Shaping a nanobody against a cytochrome c domain

The target is a cytochrome c domain-containing protein from Zetaproteobacteria: MKKMMQLGLVISTVLMGATVTYANDAAEGIDAAKLFKKKCAMCHAIDKNKTGPAVKGMNSDSEALRSAITNGQNRMPKFGEKFSAEEIDALVLYIQAQK

The starting binder is a nanobody, numbered sequentially rather than by an antibody scheme: QVQLVESGGGPVEAGGSLRLSCAASGRTSSIYAMAWFRQAPGKEREFLSVLLWSAGATSIADSVKGRFTMSRDPAKITVYLQMNGLKPEDTAVYYCAASTSRGKNFFSFSDDDYDWGQGTQVTVSS

In silico complex, binder last:
């Protein structure tokens, strides 16, 4: 009895033109790019100054970034009570990745 | 100390896929971030990906973005590197690393606060 020819294309994740996230649960973690777009991009662009400095021009030190996000700085409001520590760390990683 | 064991490397044809695993043991409760690096012969170690353990947030190097993704299994304290569309230039030893501190920059795993796996060879033939 030989049934090894069961060729299923294992789920074509593109069948309906949907943006595909494989079953690796990419939604499990904090999406810092989305968080940045929603909460930070009003004042910060990646490569040019706006109300706030360009992301590429920021201090990339983790502790400096955490402090600025947590406590606020100049015209930047504090986010320590609005974001979890995990969200702040995810934003720090995102900022460092843009350099 | 955190002990790291990589697996899943091996030969693969160009265009193929591999999934690397890195299982952590030892003082795993102190893990802050895990990362993948690679080193091709005669080249410096290259950063590929980092995952913040509690946040689940990841970053992928531009050179492999769209082809490589990093994920984790928290129950097994294991991270994965899914590698698609492999090319001969991806041939390298792939290393897993763990950070037990928040560090000054998440993209550097070079000081004494970090633990390294032994590496797993990936060889992509044309």

The site is mostly helical, with the target's nonpolar A90, L93 and A97 near its charged R66, E86 and D89. The binder's CDR2 and CDR3 loops meet over L93, and its R102 forms a salt bridge with D89. All structures and outcomes here are computed predictions, and real binding may differ.

Each step tries one or more swaps on the incumbent, the best design so far.

Is binding diminished by three CDR3 swaps, G to R at position 103, F to P at 106 and F to L at 107?

Result: No, predicted binding is enhanced, and this becomes the incumbent. L107 keeps the old ring's contacts with target L93, Q96 and A97, while positions 103 and 106 still only graze the surface. The binder shifts, its N105 backbone gaining a hydrogen bond to target S62 and its Y32 losing one to D89. No single swap can take the credit.

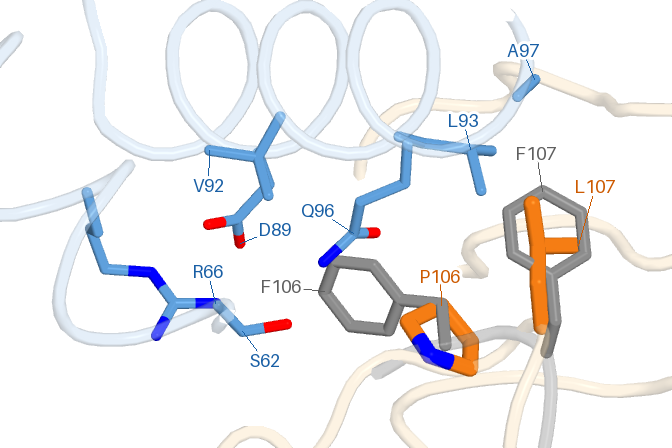
F to L at 107 and F to P at 106, old side chains gray and new ones orange, with target residues including L93 and Q96 in blue. In every panel, a dashed line is a polar contact in that particular model; the text follows the consensus of the predictions, so the two can differ.

Does going back from L to F at position 107 do anything to binding?

Result: Not really, it is predicted to be neutral, so L107 stays. Both side chains rest against target L93, Q96 and A97, suggesting that either hydrophobic shape suits this patch.

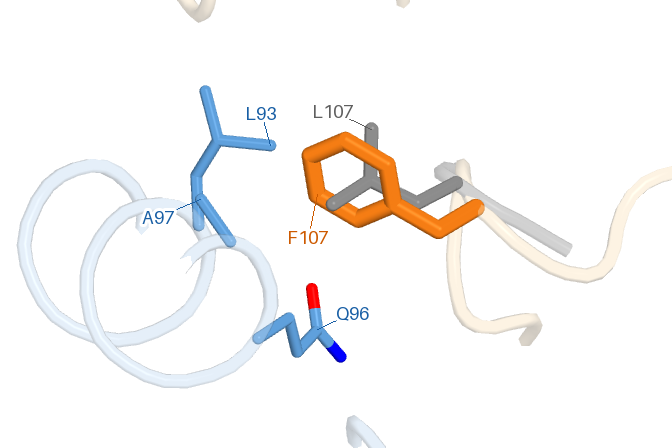
L to F at 107, beside target L93, Q96 and A97.

Can you tell whether S to R at position 54, in CDR2, damages the interface?

Result: It likely benefits binding in the model, and R54 joins the incumbent. Serine simply lies against target E86, whereas arginine forms a salt bridge with it. Pairing those opposite charges plausibly explains the gain.

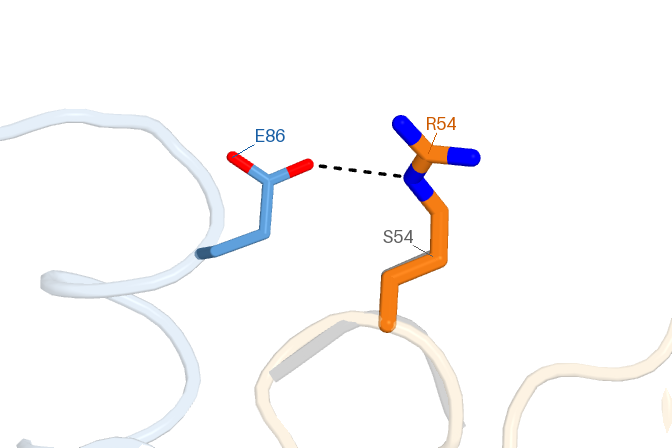
S to R at 54, beside target E86.

Is binding diminished by S to P at position 59, in CDR2, with L to M at 107?

Result: Yes, predicted binding is diminished, and the incumbent stands. P59 adds target A97 to serine's contact with L93, and M107 keeps leucine's partners, but the binder shifts. The contacts offer no clear cause for the loss.

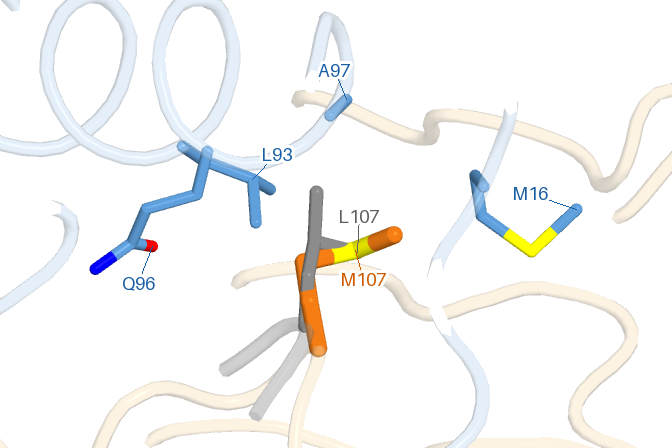
L to M at 107 near target L93, Q96 and A97, with the old binder laid onto the new pose.

Does L to F at position 107, with S to D at neighboring 108, affect binding at all?

Result: Not really, the prediction is about level, and neither is kept. F107 covers the same patch as leucine, and position 108 makes no lasting target contact as either residue.

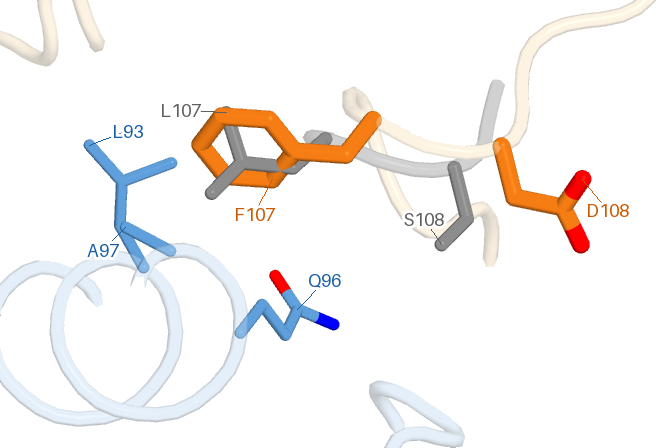
L to F at 107 and S to D at 108 near target L93, Q96 and A97, with the old binder laid onto the new pose.

Would S to F at position 59, with N to L at 105 in CDR3, damage the interface?

Result: Yes, modelled binding suffers badly, and both are dropped. F59 reaches target A97 as well as L93. L105 keeps the backbone hydrogen bond to target S62 but leans on that residue instead of Q96. Leucine may be a poor match for these polar neighbors, though it is not tested alone.

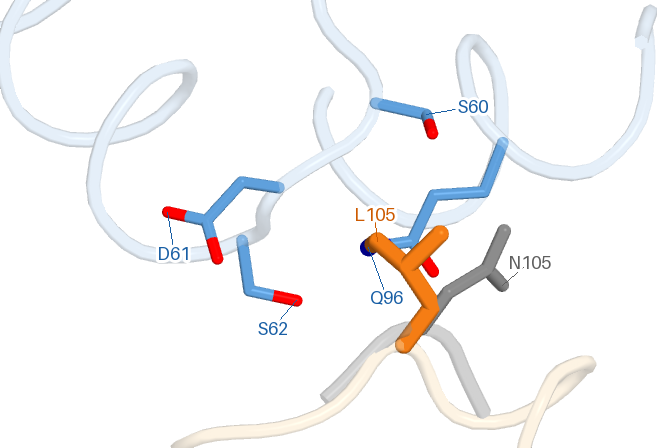
N to L at 105 near target S60, S62 and Q96, with the old binder laid onto the new pose.

Is binding diminished by A to L at position 57, in CDR2?

Result: Yes, predicted binding is greatly diminished, so A57 stays. Alanine sits against target A90, while the leucine variant cannot be placed reliably. There is probably too little room for a larger side chain.

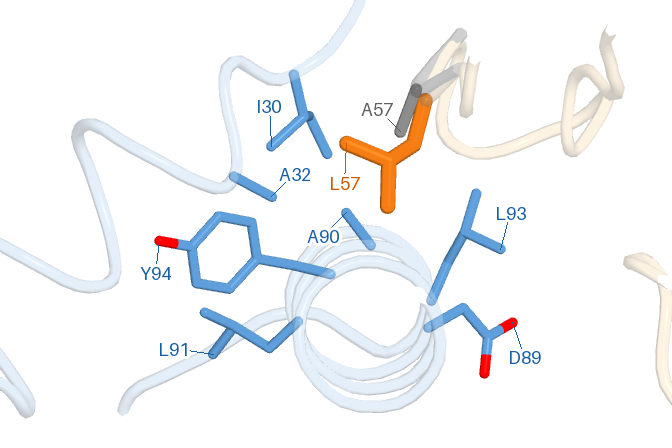
A to L at 57 near target I30, A90 and L93, with the variant laid onto the earlier pose.

Does N to S at position 105, with L to R at 107, do anything to binding?

Result: Yes, it weakens predicted binding, and the incumbent stands. S105 hydrogen-bonds to target Q96, where asparagine rested, but R107 loses leucine's contact with target L93. The binder's K104 also loses its backbone bond to S62. A charged group may be a poor substitute on the nonpolar patch.

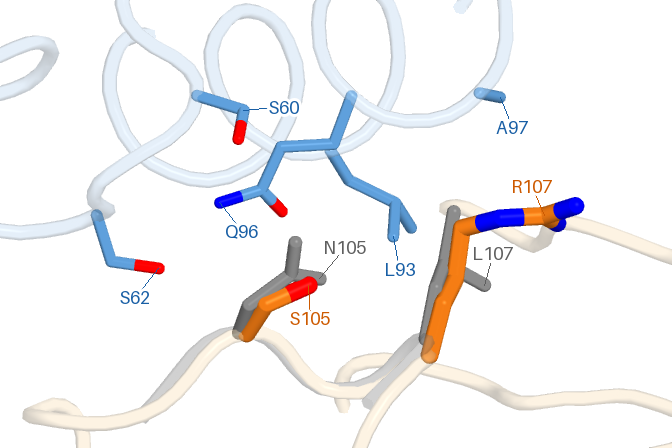
N to S at 105 and L to R at 107, near target S62, L93 and Q96.

Can you tell whether S to Y at position 59 harms the interface?

Result: Binding is expected to hold, and S59 stays. Tyrosine touches target A97 in addition to L93, without benefit. Since a ring fits here, the earlier loss with F59 may owe more to its companion, L105.

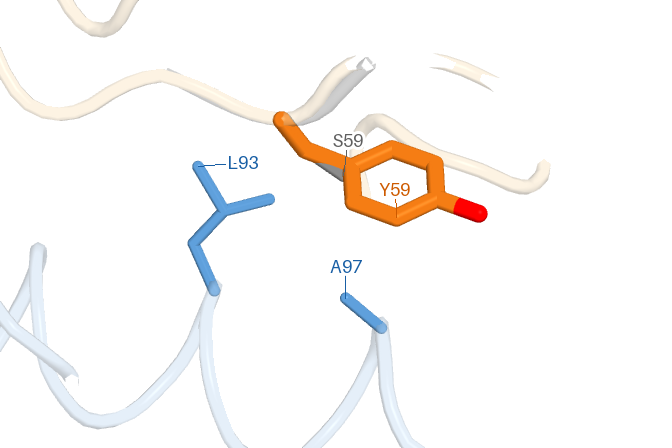
S to Y at 59 near target L93 and A97, with the old binder laid onto the new pose.

Is binding diminished by Y to F at position 32 in CDR1, with V to A at 50 and A to F at 55 in CDR2?

Result: Yes, sharply in the prediction, and none is kept. F32 settles closer to target D89, but the shorter A50 only brushes L93, which the binder's L107 also leaves. F55 still meets target E86 but loses alanine's backbone-to-backbone hydrogen bond with I30. Any of these losses could matter.

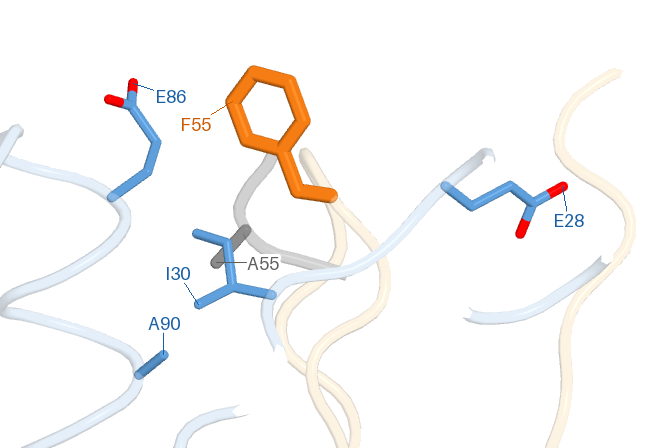
A to F at 55, near target E28, I30, E86 and A90.

Does L to T at position 52, with A to M at 55, both in CDR2, change binding at all?

Result: Yes, it greatly weakens predicted binding, and both are dropped. In the incumbent, L52 lies across target D89 and L93, and A55 bonds to the backbone of target I30. The variant has no dependable placement, so lost packing and crowding are only guesses.

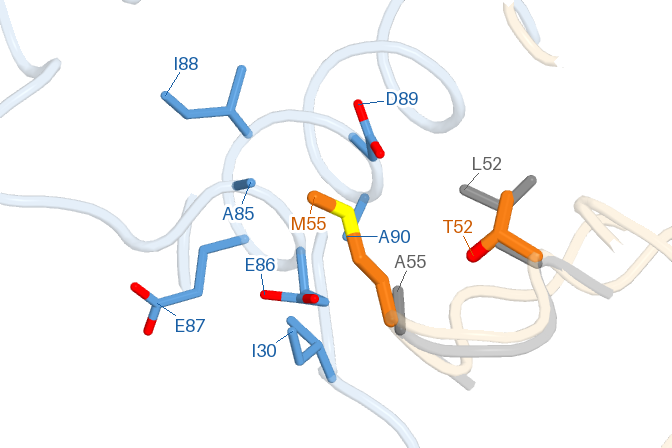
L to T at 52 and A to M at 55 near target I30, E86 and D89, with the variant laid onto the earlier pose.

Would S to D at position 59 damage the interface?

Result: No, modelled binding holds, and the incumbent is unchanged. Aspartate touches target A97 instead of L93, and the binder's R103 gains a salt bridge to E63. Position 59 seems to tolerate quite different chemistry.

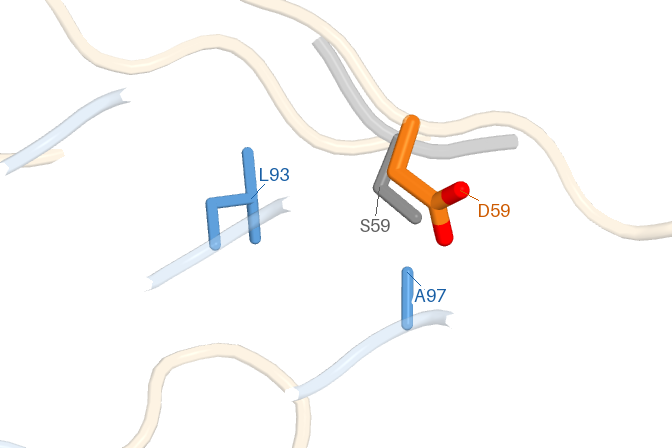
S to D at 59, beside target L93 and A97.

Is binding diminished by A to L at position 33, in CDR1, with L to F at 107?

Result: No, predicted binding is enhanced, and both enter the incumbent. Neither residue at 33 steadily touches the target, and F107 keeps leucine's partners. However, the binder's Y32 now hydrogen-bonds to target R66 and rests on D89, while its R103 gains a backbone bond to S62 as N105 loses one. Since F107 alone was neutral earlier, L33 may help indirectly, perhaps by positioning Y32.

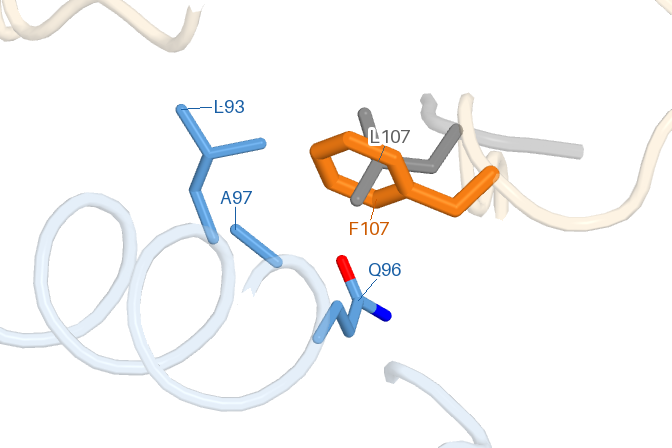
L to F at 107, with target L93, Q96 and A97.

Does A to I at position 55, with R to Q at 102 in CDR3, do anything to binding?

Result: Yes, computed binding is much weaker, and neither is kept. I55 adds contact with target A90 but loses the backbone bond to I30. Uncharged Q102 keeps its backbone bond to target R66 but gives up the packing there and the salt bridge to D89. The binder's R54 picks up a bridge to D89, apparently without compensating.

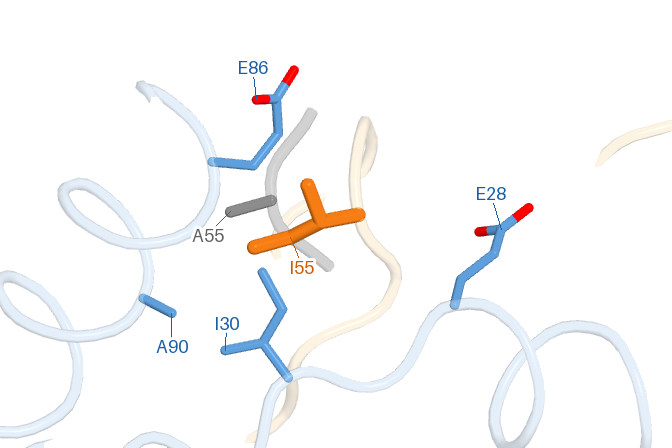
A to I at 55, near target E28, I30, E86 and A90.

Can you tell whether L to A at position 33, with K to R at 104 in CDR3, damages the interface?

Result: Binding is expected to suffer, and the incumbent stands. R104 keeps lysine's backbone bond to target S62, and position 33 still makes no steady contact. Yet the bonds from binder Y32 to target R66 and binder R103 to target S62 disappear. That fits a supporting role for L33, though R104 may contribute.

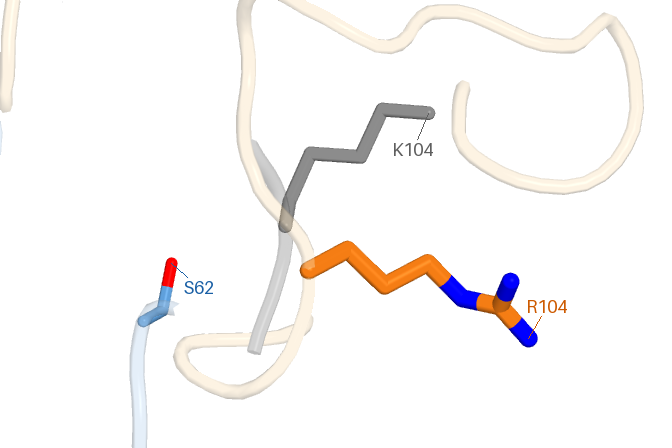
K to R at 104, beside target S62.

Is binding diminished by P to Y at position 106?

Result: Yes, predicted binding is diminished, so P106 stays. Proline rests on target L93, while tyrosine also reaches V92 and hydrogen-bonds to R66, D89 and, through its backbone, Q96. Elsewhere new polar contacts form, but binder V50 leaves L93 and R102 loses its backbone bond to R66. The larger ring may disturb the existing fit, so extra contacts need not mean improvement.

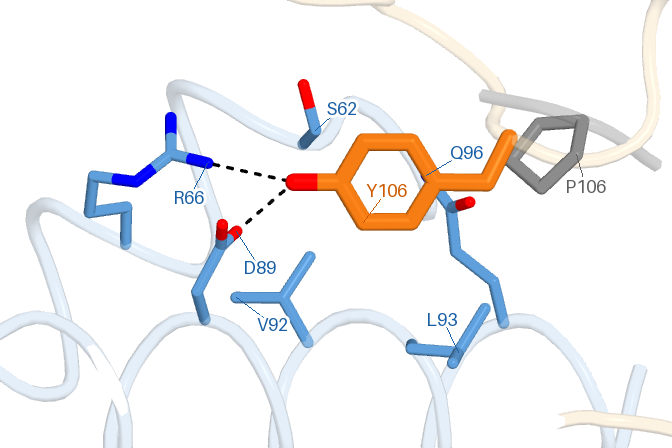
P to Y at 106, among target R66, D89, V92, L93 and Q96.

Does R to P at position 102 affect binding at all?

Result: Yes, it severely weakens predicted binding, and R102 stays. Like glutamine, proline retains the backbone bond to target R66 but loses the packing there and the salt bridge to D89. Arginine's reach and charge appear to outweigh any repulsion from the nearby positive R66.

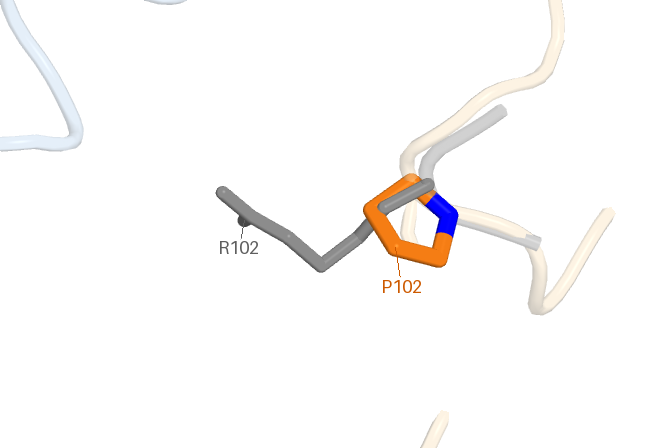
R to P at 102, with the old binder laid onto the new pose.

Would A to V at position 57, with F to R at 107, damage the interface?

Result: Yes, modelled binding suffers heavily, and both are dropped. V57 touches target I30 as well as A90, and the binder's A55 loses its backbone bond to I30. R107 again fails to cover target L93. Both crowding and misplaced charge are plausible causes.

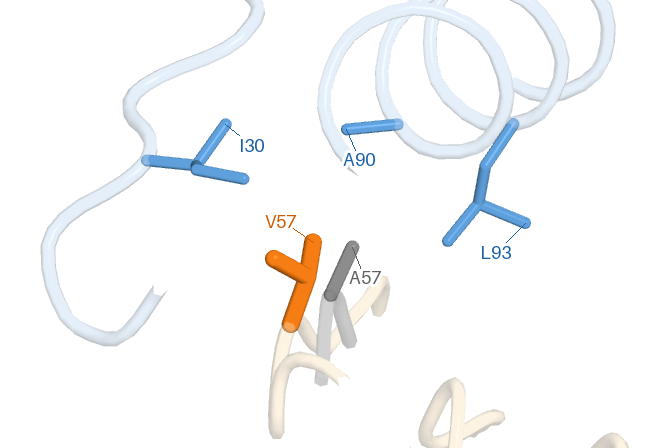
A to V at 57, near target I30, A90 and L93.

The best design overall carries L33, R54, R103 and P106, with F107 restored, and is predicted to bind far better than the start: QVQLVESGGGPVEAGGSLRLSCAASGRTSSIYLMAWFRQAPGKEREFLSVLLWRAGATSIADSVKGRFTMSRDPAKITVYLQMNGLKPEDTAVYYCAASTSRRKNPFSFSDDDYDWGQGTQVTVSS

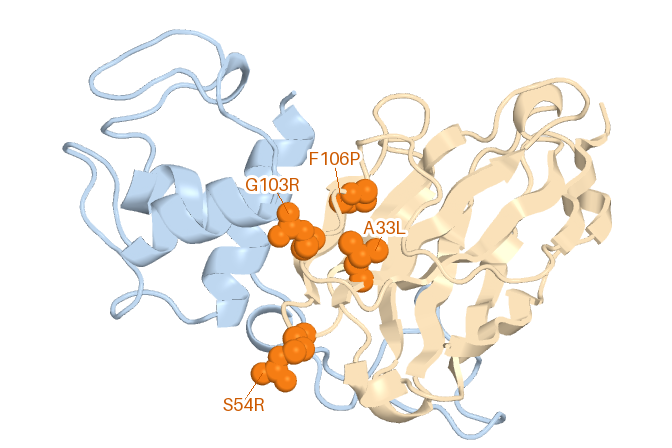
The final complex, with the target pale blue, the binder pale orange and side chains that differ from the start as orange spheres.

The predictions favor a binder that covers target L93 with nonpolar side chains, here V50, L52, P106 and either F or L at 107. Around that patch they favor arginines at 54 and 102, paired with target E86 and D89, and CDR3 backbone hydrogen bonds to target S62. Leucine at 33 appears to help without direct contact, perhaps by holding Y32 against target R66 and D89.

They also favor small alanines at 55 and 57, where the binder approaches target I30 and A90, and keeping polar N105 beside target Q96, although 55 and 105 change only alongside other swaps. Position 59 accepts serine, tyrosine or aspartate. The clearest things to avoid are leucine at 57, tyrosine at 106 and giving up R102, while the combined swaps also caution against bulk at 55 and arginine at 107.